The target is a ketosteroid isomerase-like protein from Mycobacterium.

Target sequence: MTDSAPNNADRIRTLLQAVDNADNDTIATCTAKDVHFRFGNAPPTKTRSELLAAAGSFRGAIAALRHTILNMWDVDGDTVIATMDVYYRRLDGRELNLPCCNIFRVDNGLVVDYLIYMDVNPVTAA

Starting nanobody binder, numbered sequentially along the chain: EVQLVESGGGLVQAGGSLRLSCVASGIIFSSSLIAWYRQPPGNERDWVATIVHGRSKYADSVKGRFTVSRDNAKNTLYLQMNSLEPEDTATYYCWDFLRMIWGQGTLVTVSS

Computed backbone of the complex, before any changes:
């Protein structure tokens, strides 16, 4: 028996795997054209093009990225909250595992809010 | 408040060289993640190069021909472009990841 309509948690797992793999086509398929995206303290963006630019530039600044989801809650039928450890390898070879929380809102099968709560400073700092 | 200004673009023959500059204001440049992008005519913006923690990373299409560098005292990111090809024709932009902003862009045209 197959699940022909993935639930919101499965949609988020697909999105985060695409982020890990720098799979921009899948990121675009998972997200609305006007997706609201916020990464830590950075100002939010309002378009999928901006999300893809942010993902691309961040990926260009590191050697490796891997999300390990610890918990996931699907609430109110449209909201997914995920806690995770995120593995990074910096271009200087330093490896980091950082705690992260994401909040997503899904509308008609597409992510319309993508909010990343973490301290990204250890990845970018000298 | 925060501004990125690219310069140094122009018309150059294939095989030639150009050096682009991106001057940042309103930020602590040494702690910023600023990358070079380019937008070929009629296409999406593509990542080109990043320098962070004293290390550089490049898109495969430019590796070995382009060199990114930074001067933190001048708040400036550079892109040295050698062995230019017509396929390098694009508007070149800086992108600041932490502030989610673009510069205005500088046009590079490589003629055959």
């Amino acid at each position: 028996m197959t699940d022909s309509a993935p639930n919101n948690a499965d949609r988020i797992r697909t999105l985060l795997q695409a982020v890990d793999n720098a799979d921009n086509d899948t990121i675009a398929t998972c997200t609305a054209k006007d997706v609201h995206f916020r990464f830590g303290n950075a100002p939010p963006t309002k378009t999928r093009s901006e999300l893809l630019a942010a993902a691309g530039s961040f990926r260009g600044a590191i050697a490796a990225l891997r999300h390990t989801i610890l918990n996931m809650w699907d609430v109110d039928g449209d909201t997914v909250i995920a806690t995770m450890d995120v593995y990074y390898r910096r271009l200087d070879g330093r490896e980091l595992n950082l705690p992260c929380c994401n909040i997503f809102r899904v509308d008609n099968g597409l992510v319309v809010d993508y909010l990343i709560y973490m301290d990204v400073n250890p990845v970018t700092a000298a | 408040e925060v501004q990125l200004v690219e310069s140094g673009g122009g018309l150059v023959q294939a095989g030639g060289s150009l050096r682009l500059s991106c001057v940042a204001s309103g930020i602590i440049f040494s702690s910023s993640l600023i990358a070079w992008y380019r937008q070929p005519p009629g296409n999406e913006r593509d990542w080109v190069a990043t320098i962070v923690h004293g290390r550089s990373k490049y898109a495969d299409s430019v590796k070995g021909r382009f060199t990114v560098s930074r001067d933190n005292a001048k708040n400036t990111l550079y892109l040295q472009m050698n062995s230019l090809e017509p396929e390098d024709t694009a508007t070149y932009y800086c992108w600041d990841f932490l502030r989610m902003i673009w510069g205005q862009g500088t046009l590079v045209t490589v003629s055959s």

All structures and binding effects here are computed predictions, not experimental measurements.

Trial 1. What is the predicted binding effect of lysine in place of the binder's Phe97?

Result: Decline, and a large one. Phe97, in CDR3, rests against the target's Phe39, Ala54 and Phe58, and the lysine variant cannot be placed reliably on the target. This nonpolar patch probably suits an aromatic ring far better than a charged chain. The starting design remains the baseline.

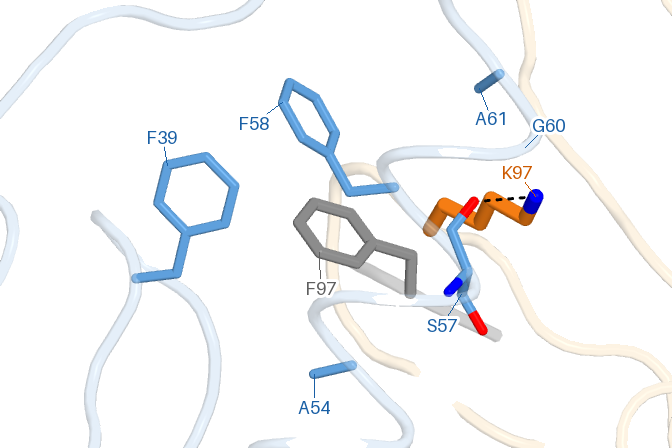
Lysine in place of Phe97 near the target's Phe39, Ala54 and Phe58, with the old side chain gray, the new one orange and target residues blue. Only one of the repeated predictions is pictured each time, with dashes for its possible hydrogen bonds; the discussion ignores those that don't recur across predictions.

Trial 2. Is tyrosine in place of the binder's His53 predicted to reduce binding?

Result: No, it increases predicted binding. His53, in CDR2, hydrogen-bonds to the target's Arg90 and the backbone of Thr124 and Ala125. Tyrosine trades these bonds for one to the Leu91 backbone and still touches Arg90, Asp92, Thr124 and Ala126.

The binder's Arg55 also gains a bond to the Leu91 backbone and its Met100 reaches the target's Pro43, while its Tyr37 and Val52 lose some packing. The longer ring may settle CDR2 more favorably. Tyr53 joins the baseline.

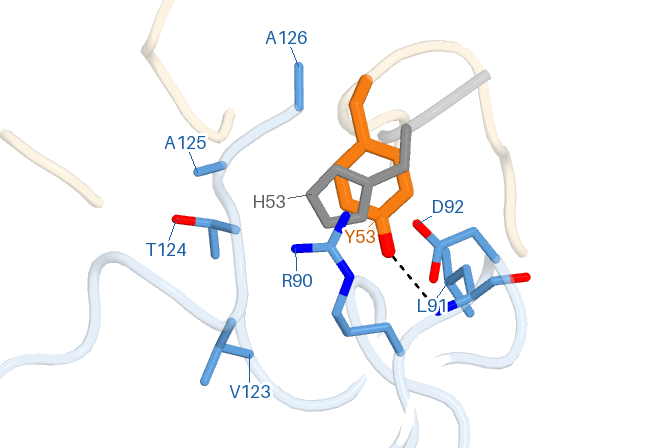
Tyrosine in place of His53, with the target's Arg90, Leu91, Asp92 and Thr124.

Trial 3. Could phenylalanine in place of the binder's Leu33 give a tighter predicted hold?

Result: No, the predicted hold is much looser. Leu33, in CDR1, nestles against the target's Ser57, Phe58 and Ala61. The variant has no dependable bound arrangement, perhaps because a rigid ring cannot match leucine's fit. Leu33 stays.

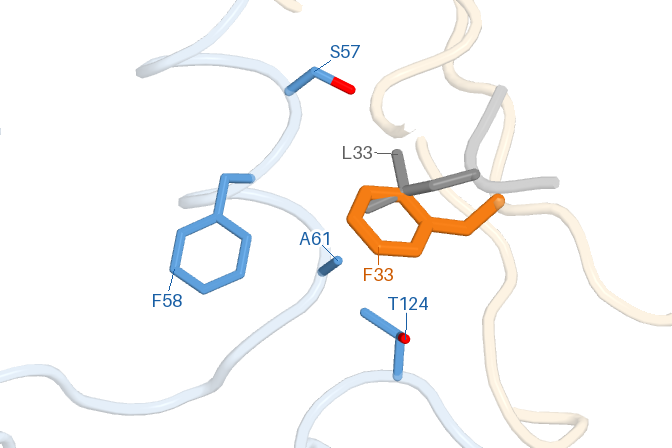
Phenylalanine in place of Leu33, with the target's Ser57, Phe58 and Ala61.

Trial 4. Does methionine in place of the binder's Lys57 make the modelled association less stable?

Result: Yes, it becomes far less stable, with no convincing complex. Lys57, in CDR2, touches the target's Gly60 and Leu91 and hydrogen-bonds to the backbone of Arg59 and Ile62. Methionine's side chain cannot donate such bonds, which probably matters more than relieving the repulsion from Arg59. Lys57 stays.

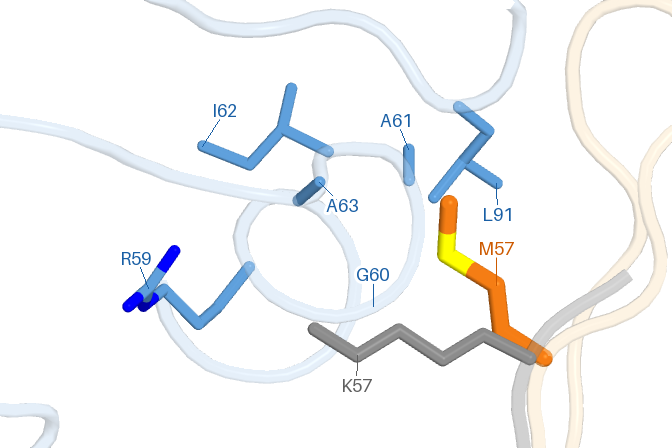
Methionine in place of Lys57, overlaid on the baseline pose near the target's Arg59, Ile62 and Leu91.

Trial 5. What verdict describes the predicted binding effect of glutamine in place of the binder's Ser56?

Result: Decline, by a wide margin. Ser56, in CDR2, only grazes the target's Leu91, yet the variant's position on the target becomes uncertain. The contacts do not explain this. Ser56 stays.

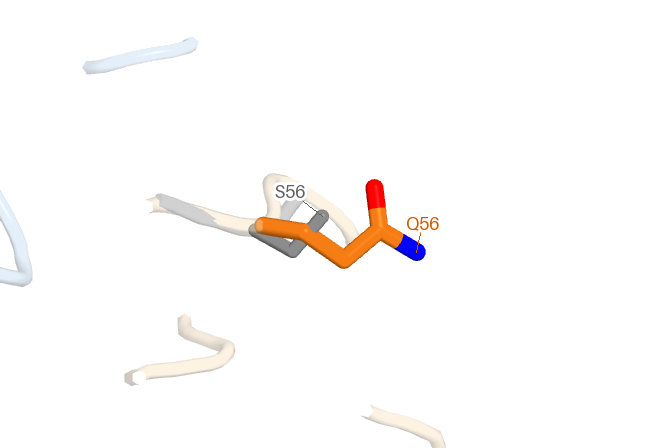
Glutamine in place of Ser56, overlaid on the baseline pose, with no target residue close enough to draw.

Trial 6. Do tyrosine in place of the binder's Val52 and asparagine in place of its Arg55 reduce predicted binding?

Result: Yes, they reduce it sharply, leaving no trustworthy pose. Val52 meets the target's Ala61 and Thr124, while Arg55 lies along Leu91 and Asp92 and bonds to the Leu91 backbone. Tyrosine may be too bulky, or asparagine too short, but the two effects cannot be separated. Neither is kept.

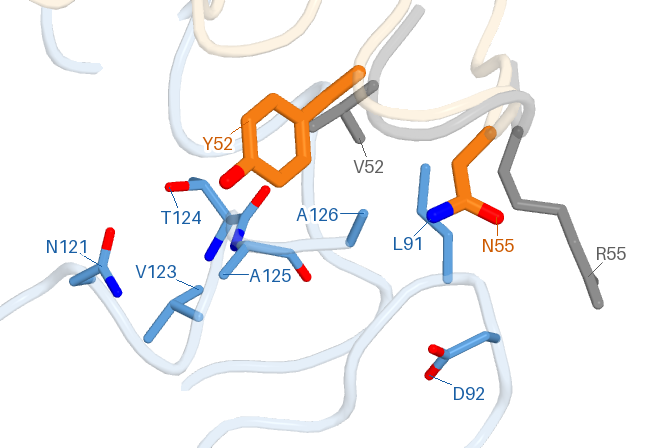
Tyrosine in place of Val52 and asparagine in place of Arg55, overlaid on the baseline pose near the target's Leu91, Asp92 and Thr124.

Trial 7. Could glycines in place of the binder's Arg55 and Ser56 tighten the predicted hold?

Result: No, the modelled hold is far looser, and no clear binding mode emerges. The pair removes the arginine side chain that lies against the target's Leu91 and Asp92, and may make CDR2 too flexible. This trial cannot assign the loss to either replacement, and both are dropped.

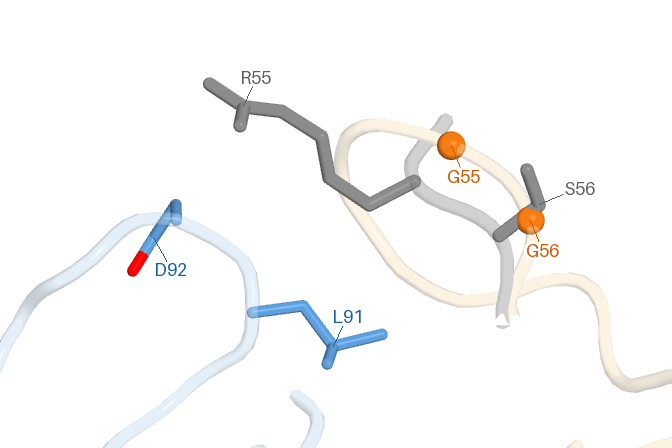
Glycines in place of Arg55 and Ser56, overlaid on the baseline pose beside the target's Leu91 and Asp92.

Trial 8. Does glycine in place of the binder's Ser56, on its own, destabilize the predicted association?

Result: Yes, it becomes much less stable, again without a reliable pose. This replacement alone is therefore enough for a loss like the previous one. Since serine hardly meets the target, the cause may lie in the shape of the loop. The baseline is unchanged.

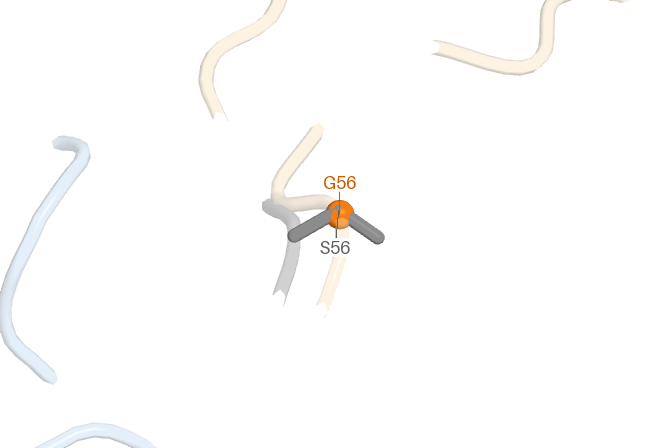
Glycine in place of Ser56, overlaid on the baseline pose, with no target residue within drawing range.

Trial 9. How does predicted binding respond to alanine in place of the binder's Leu33 and tyrosine in place of its Trp95?

Result: Decline, and a steep one, with no credible placement. Trp95, in CDR3, covers the target's Ala53 and Ala54 and hydrogen-bonds to Ser57, which Leu33 also touches. Shrinking both side chains probably leaves this helix poorly covered, though their shares of the loss are unknown. Neither replacement is kept.

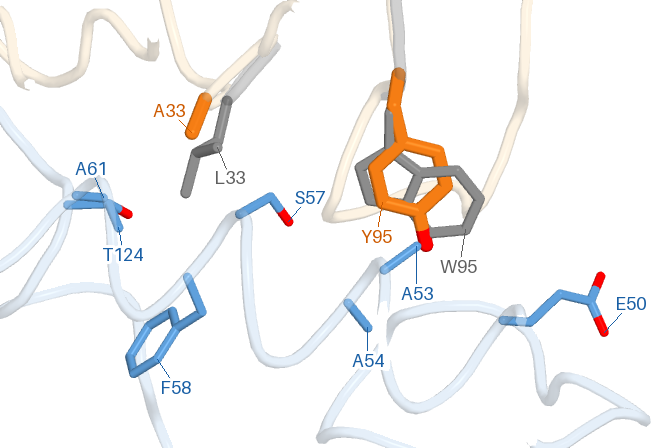
Alanine in place of Leu33 and tyrosine in place of Trp95, overlaid on the baseline pose near the target's Ala53, Ala54, Ser57 and Phe58.

Trial 10. Does threonine in place of the binder's Ser56 reduce predicted binding?

Result: No, it increases it. Threonine makes no lasting contact with the target, and the binder's Met100 loses touch with the target's Pro43, so contacts do not explain the gain. Threonine keeps the small hydroxyl side chain that glutamine and glycine lack, and its branch may steady the loop. Thr56 joins Tyr53 in the baseline.

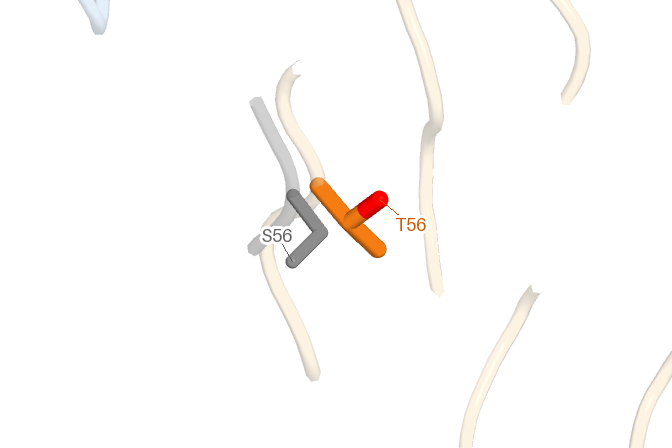
Threonine in place of Ser56, with no target residue near enough to show.

Trial 11. Could glycine in place of the binder's Ala35 give a tighter modelled hold?

Result: No, the predicted hold is much looser. Ala35, in CDR1, touches the target's Ser57, and glycine gives up that contact. The binder's Tyr37 now leans on Ser57, but its Thr50 loses a hydrogen bond to the Ser57 backbone and its Tyr53 parts from the target's Ala125. The methyl group seems to help seat the helix. Ala35 stays.

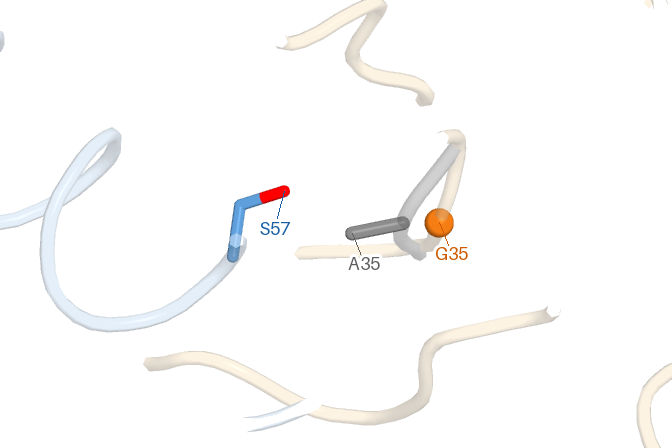
Glycine in place of Ala35, beside the target's Ser57.

Trial 12. Does glycine in place of the binder's Thr50 make the computed association less stable?

Result: Yes, far less stable, and the pose is left in doubt. Thr50, in CDR2, bonds to the backbone of the target's Ser57 and sits against Gly60 and Ala61. Glycine has neither a hydroxyl for bonding nor a methyl for packing, which probably accounts for the loss. Thr50 stays.

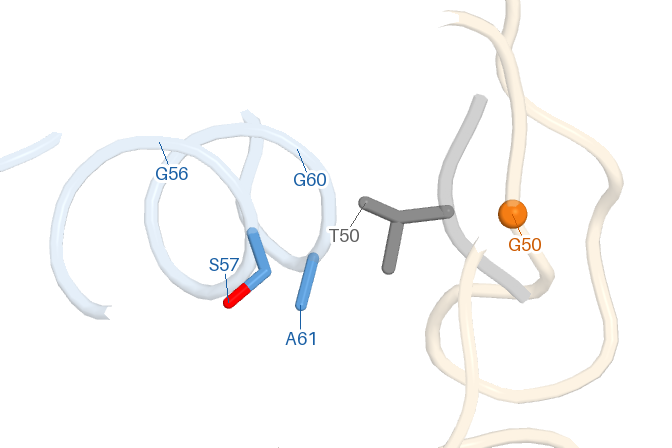
Glycine in place of Thr50, overlaid on the baseline pose near the target's Ser57, Gly60 and Ala61.

Trial 13. Which verdict sums up predicted binding with lysine in place of the binder's Leu33?

Result: Decline, a severe one, with no well-defined complex. Lysine would put a charge where leucine meets the target's Ser57, Phe58 and Ala61. Since phenylalanine also fares badly, the site seems to need both a nonpolar side chain and a matching shape. Leu33 stays.

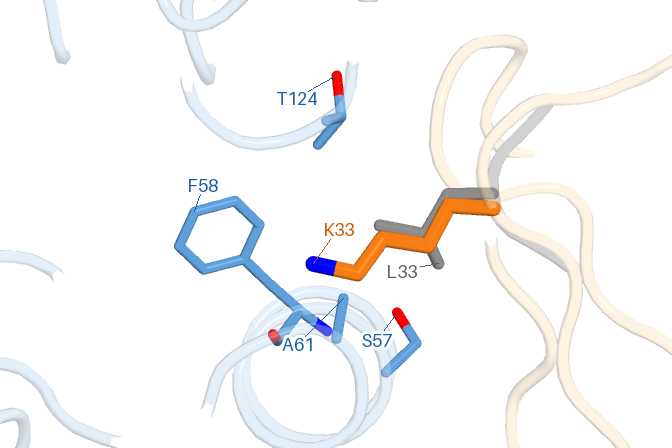
Lysine in place of Leu33, overlaid on the baseline pose near the target's Ser57, Phe58 and Ala61.

Trial 14. Is glycine in place of the binder's Met100 expected to reduce binding?

Result: Yes, predicted binding falls greatly, and the variant has no dependable pose. Met100, in CDR3, reaches the target's Ala42, Thr45 and Ala54. Removing its flexible, nonpolar side chain probably leaves a gap between the target's loop and helix. Met100 stays.

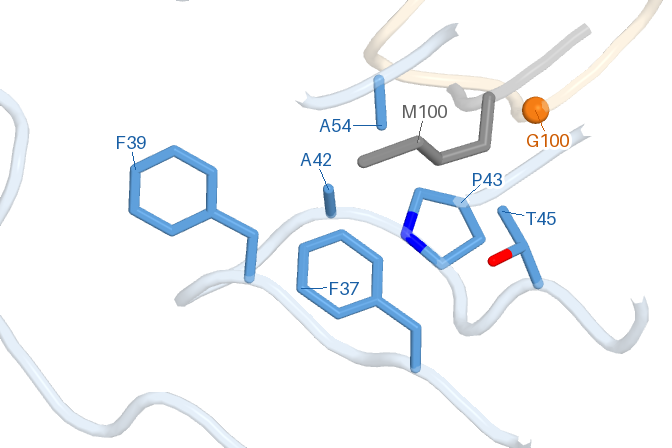
Glycine in place of Met100, with the target's Ala42, Thr45 and Ala54.

Trial 15. Could histidine in place of the binder's Arg55 make the predicted hold tighter?

Result: No, it becomes far looser. Histidine still touches the target's Leu91 and Asp92 but loses the bond to the Leu91 backbone. The binder's Leu33, Ala35 and Thr50 also lose contacts with the target's Ser57, although its Tyr37 gains one. Arginine's reach and its charge near Asp92 may help position the whole binder. Arg55 stays.

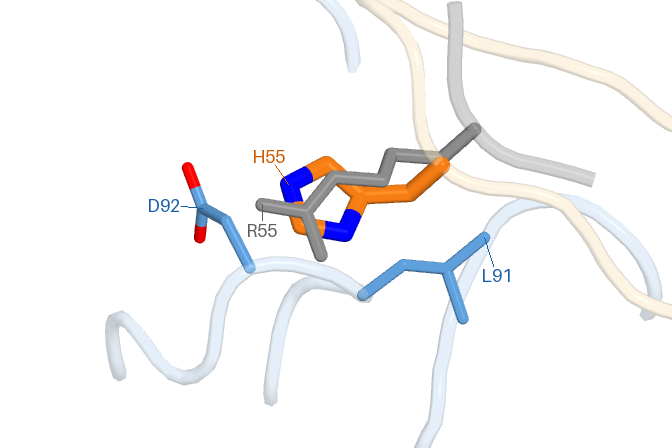
Histidine in place of Arg55, beside the target's Leu91 and Asp92.

Trial 16. Does tryptophan in place of the binder's Arg99 make the modelled association less stable?

Result: Yes, it becomes less stable. Arg99, in CDR3, only brushes the target's Pro43, whereas tryptophan rests against it. The added contact does not explain the decline, and it shows that more packing need not help. Arg99 stays.

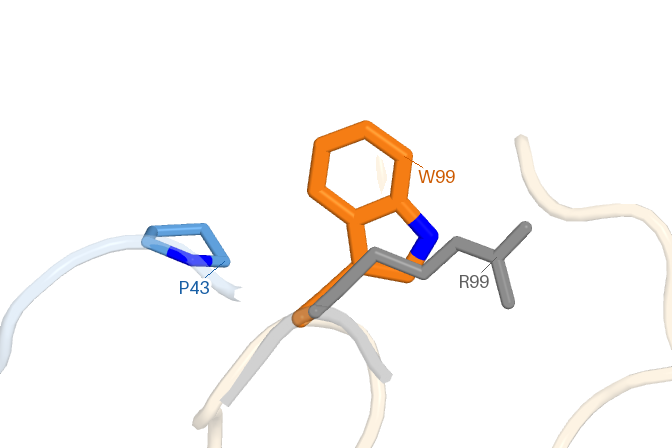
Tryptophan in place of Arg99, next to the target's Pro43.

Trial 17. What is the predicted binding effect of leucine in place of the binder's Val52 and phenylalanine in place of its Leu98?

Result: Improvement. Leu52 keeps valine's contacts with the target's Ala61 and Thr124. In CDR3, Leu98 only skims the target's Ala42 and Pro43, while Phe98 settles against Thr124.

The binder's Arg55 gains a bond to the target's Ala125 backbone but approaches the like-charged Arg90, and Tyr53 loses its contacts with Arg90, Leu91 and Asp92. The larger nonpolar side chains may enclose Thr124 better, though neither can be credited alone. Both join the baseline.

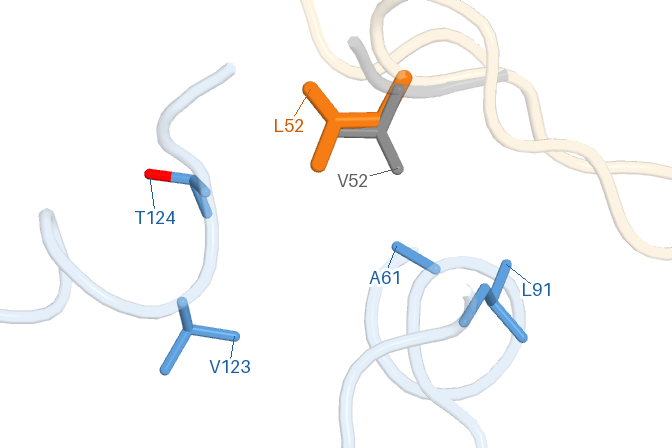
Leucine in place of Val52, with the target's Ala61, Leu91, Val123 and Thr124.

The best design overall carries Leu52, Tyr53, Thr56 and Phe98. It is predicted to bind far better than the starting design, and its interface is modelled with confidence.

Final sequence: EVQLVESGGGLVQAGGSLRLSCVASGIIFSSSLIAWYRQPPGNERDWVATILYGRTKYADSVKGRFTVSRDNAKNTLYLQMNSLEPEDTATYYCWDFFRMIWGQGTLVTVSS

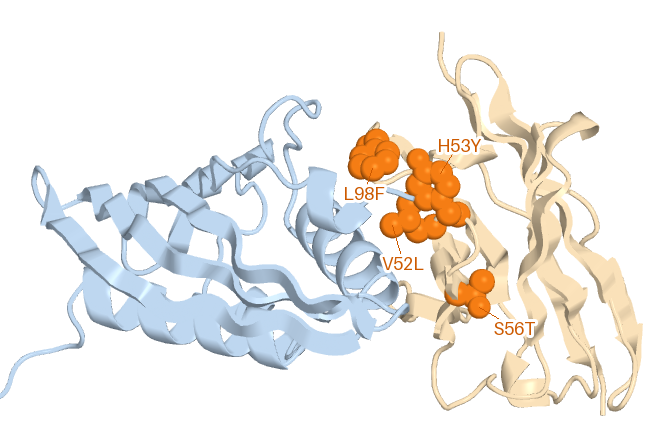
The final complex, with the target pale blue, the binder pale orange and the side chains that differ from the start as orange spheres.

The predictions favor a close fit around the target's helix from Ala53 to Ala61. On the binder, that means an aromatic ring at 97 against the target's Phe39 and Phe58, with well-fitted nonpolar side chains in Leu33, Ala35 and Met100. The binder's Tyr37, Thr50, Trp95 and Lys57 add hydrogen bonds, mostly to the target's backbone.

Toward the target's Leu91, Asp92 and C-terminal end, the predictions favor the binder's long, positive Arg55, which forms a salt bridge with Asp92 in the final model. They also favor aromatic Tyr53, the nonpolar pair Leu52 and Phe98, and threonine at 56 despite its lack of steady contact.

The replacements to avoid, by these predictions, are lysine at the binder's nonpolar positions 33 and 97, a ring at 33, methionine at 57, histidine at 55, glutamine at 56, tryptophan at 99, and glycine at 35, 50, 56 or 100.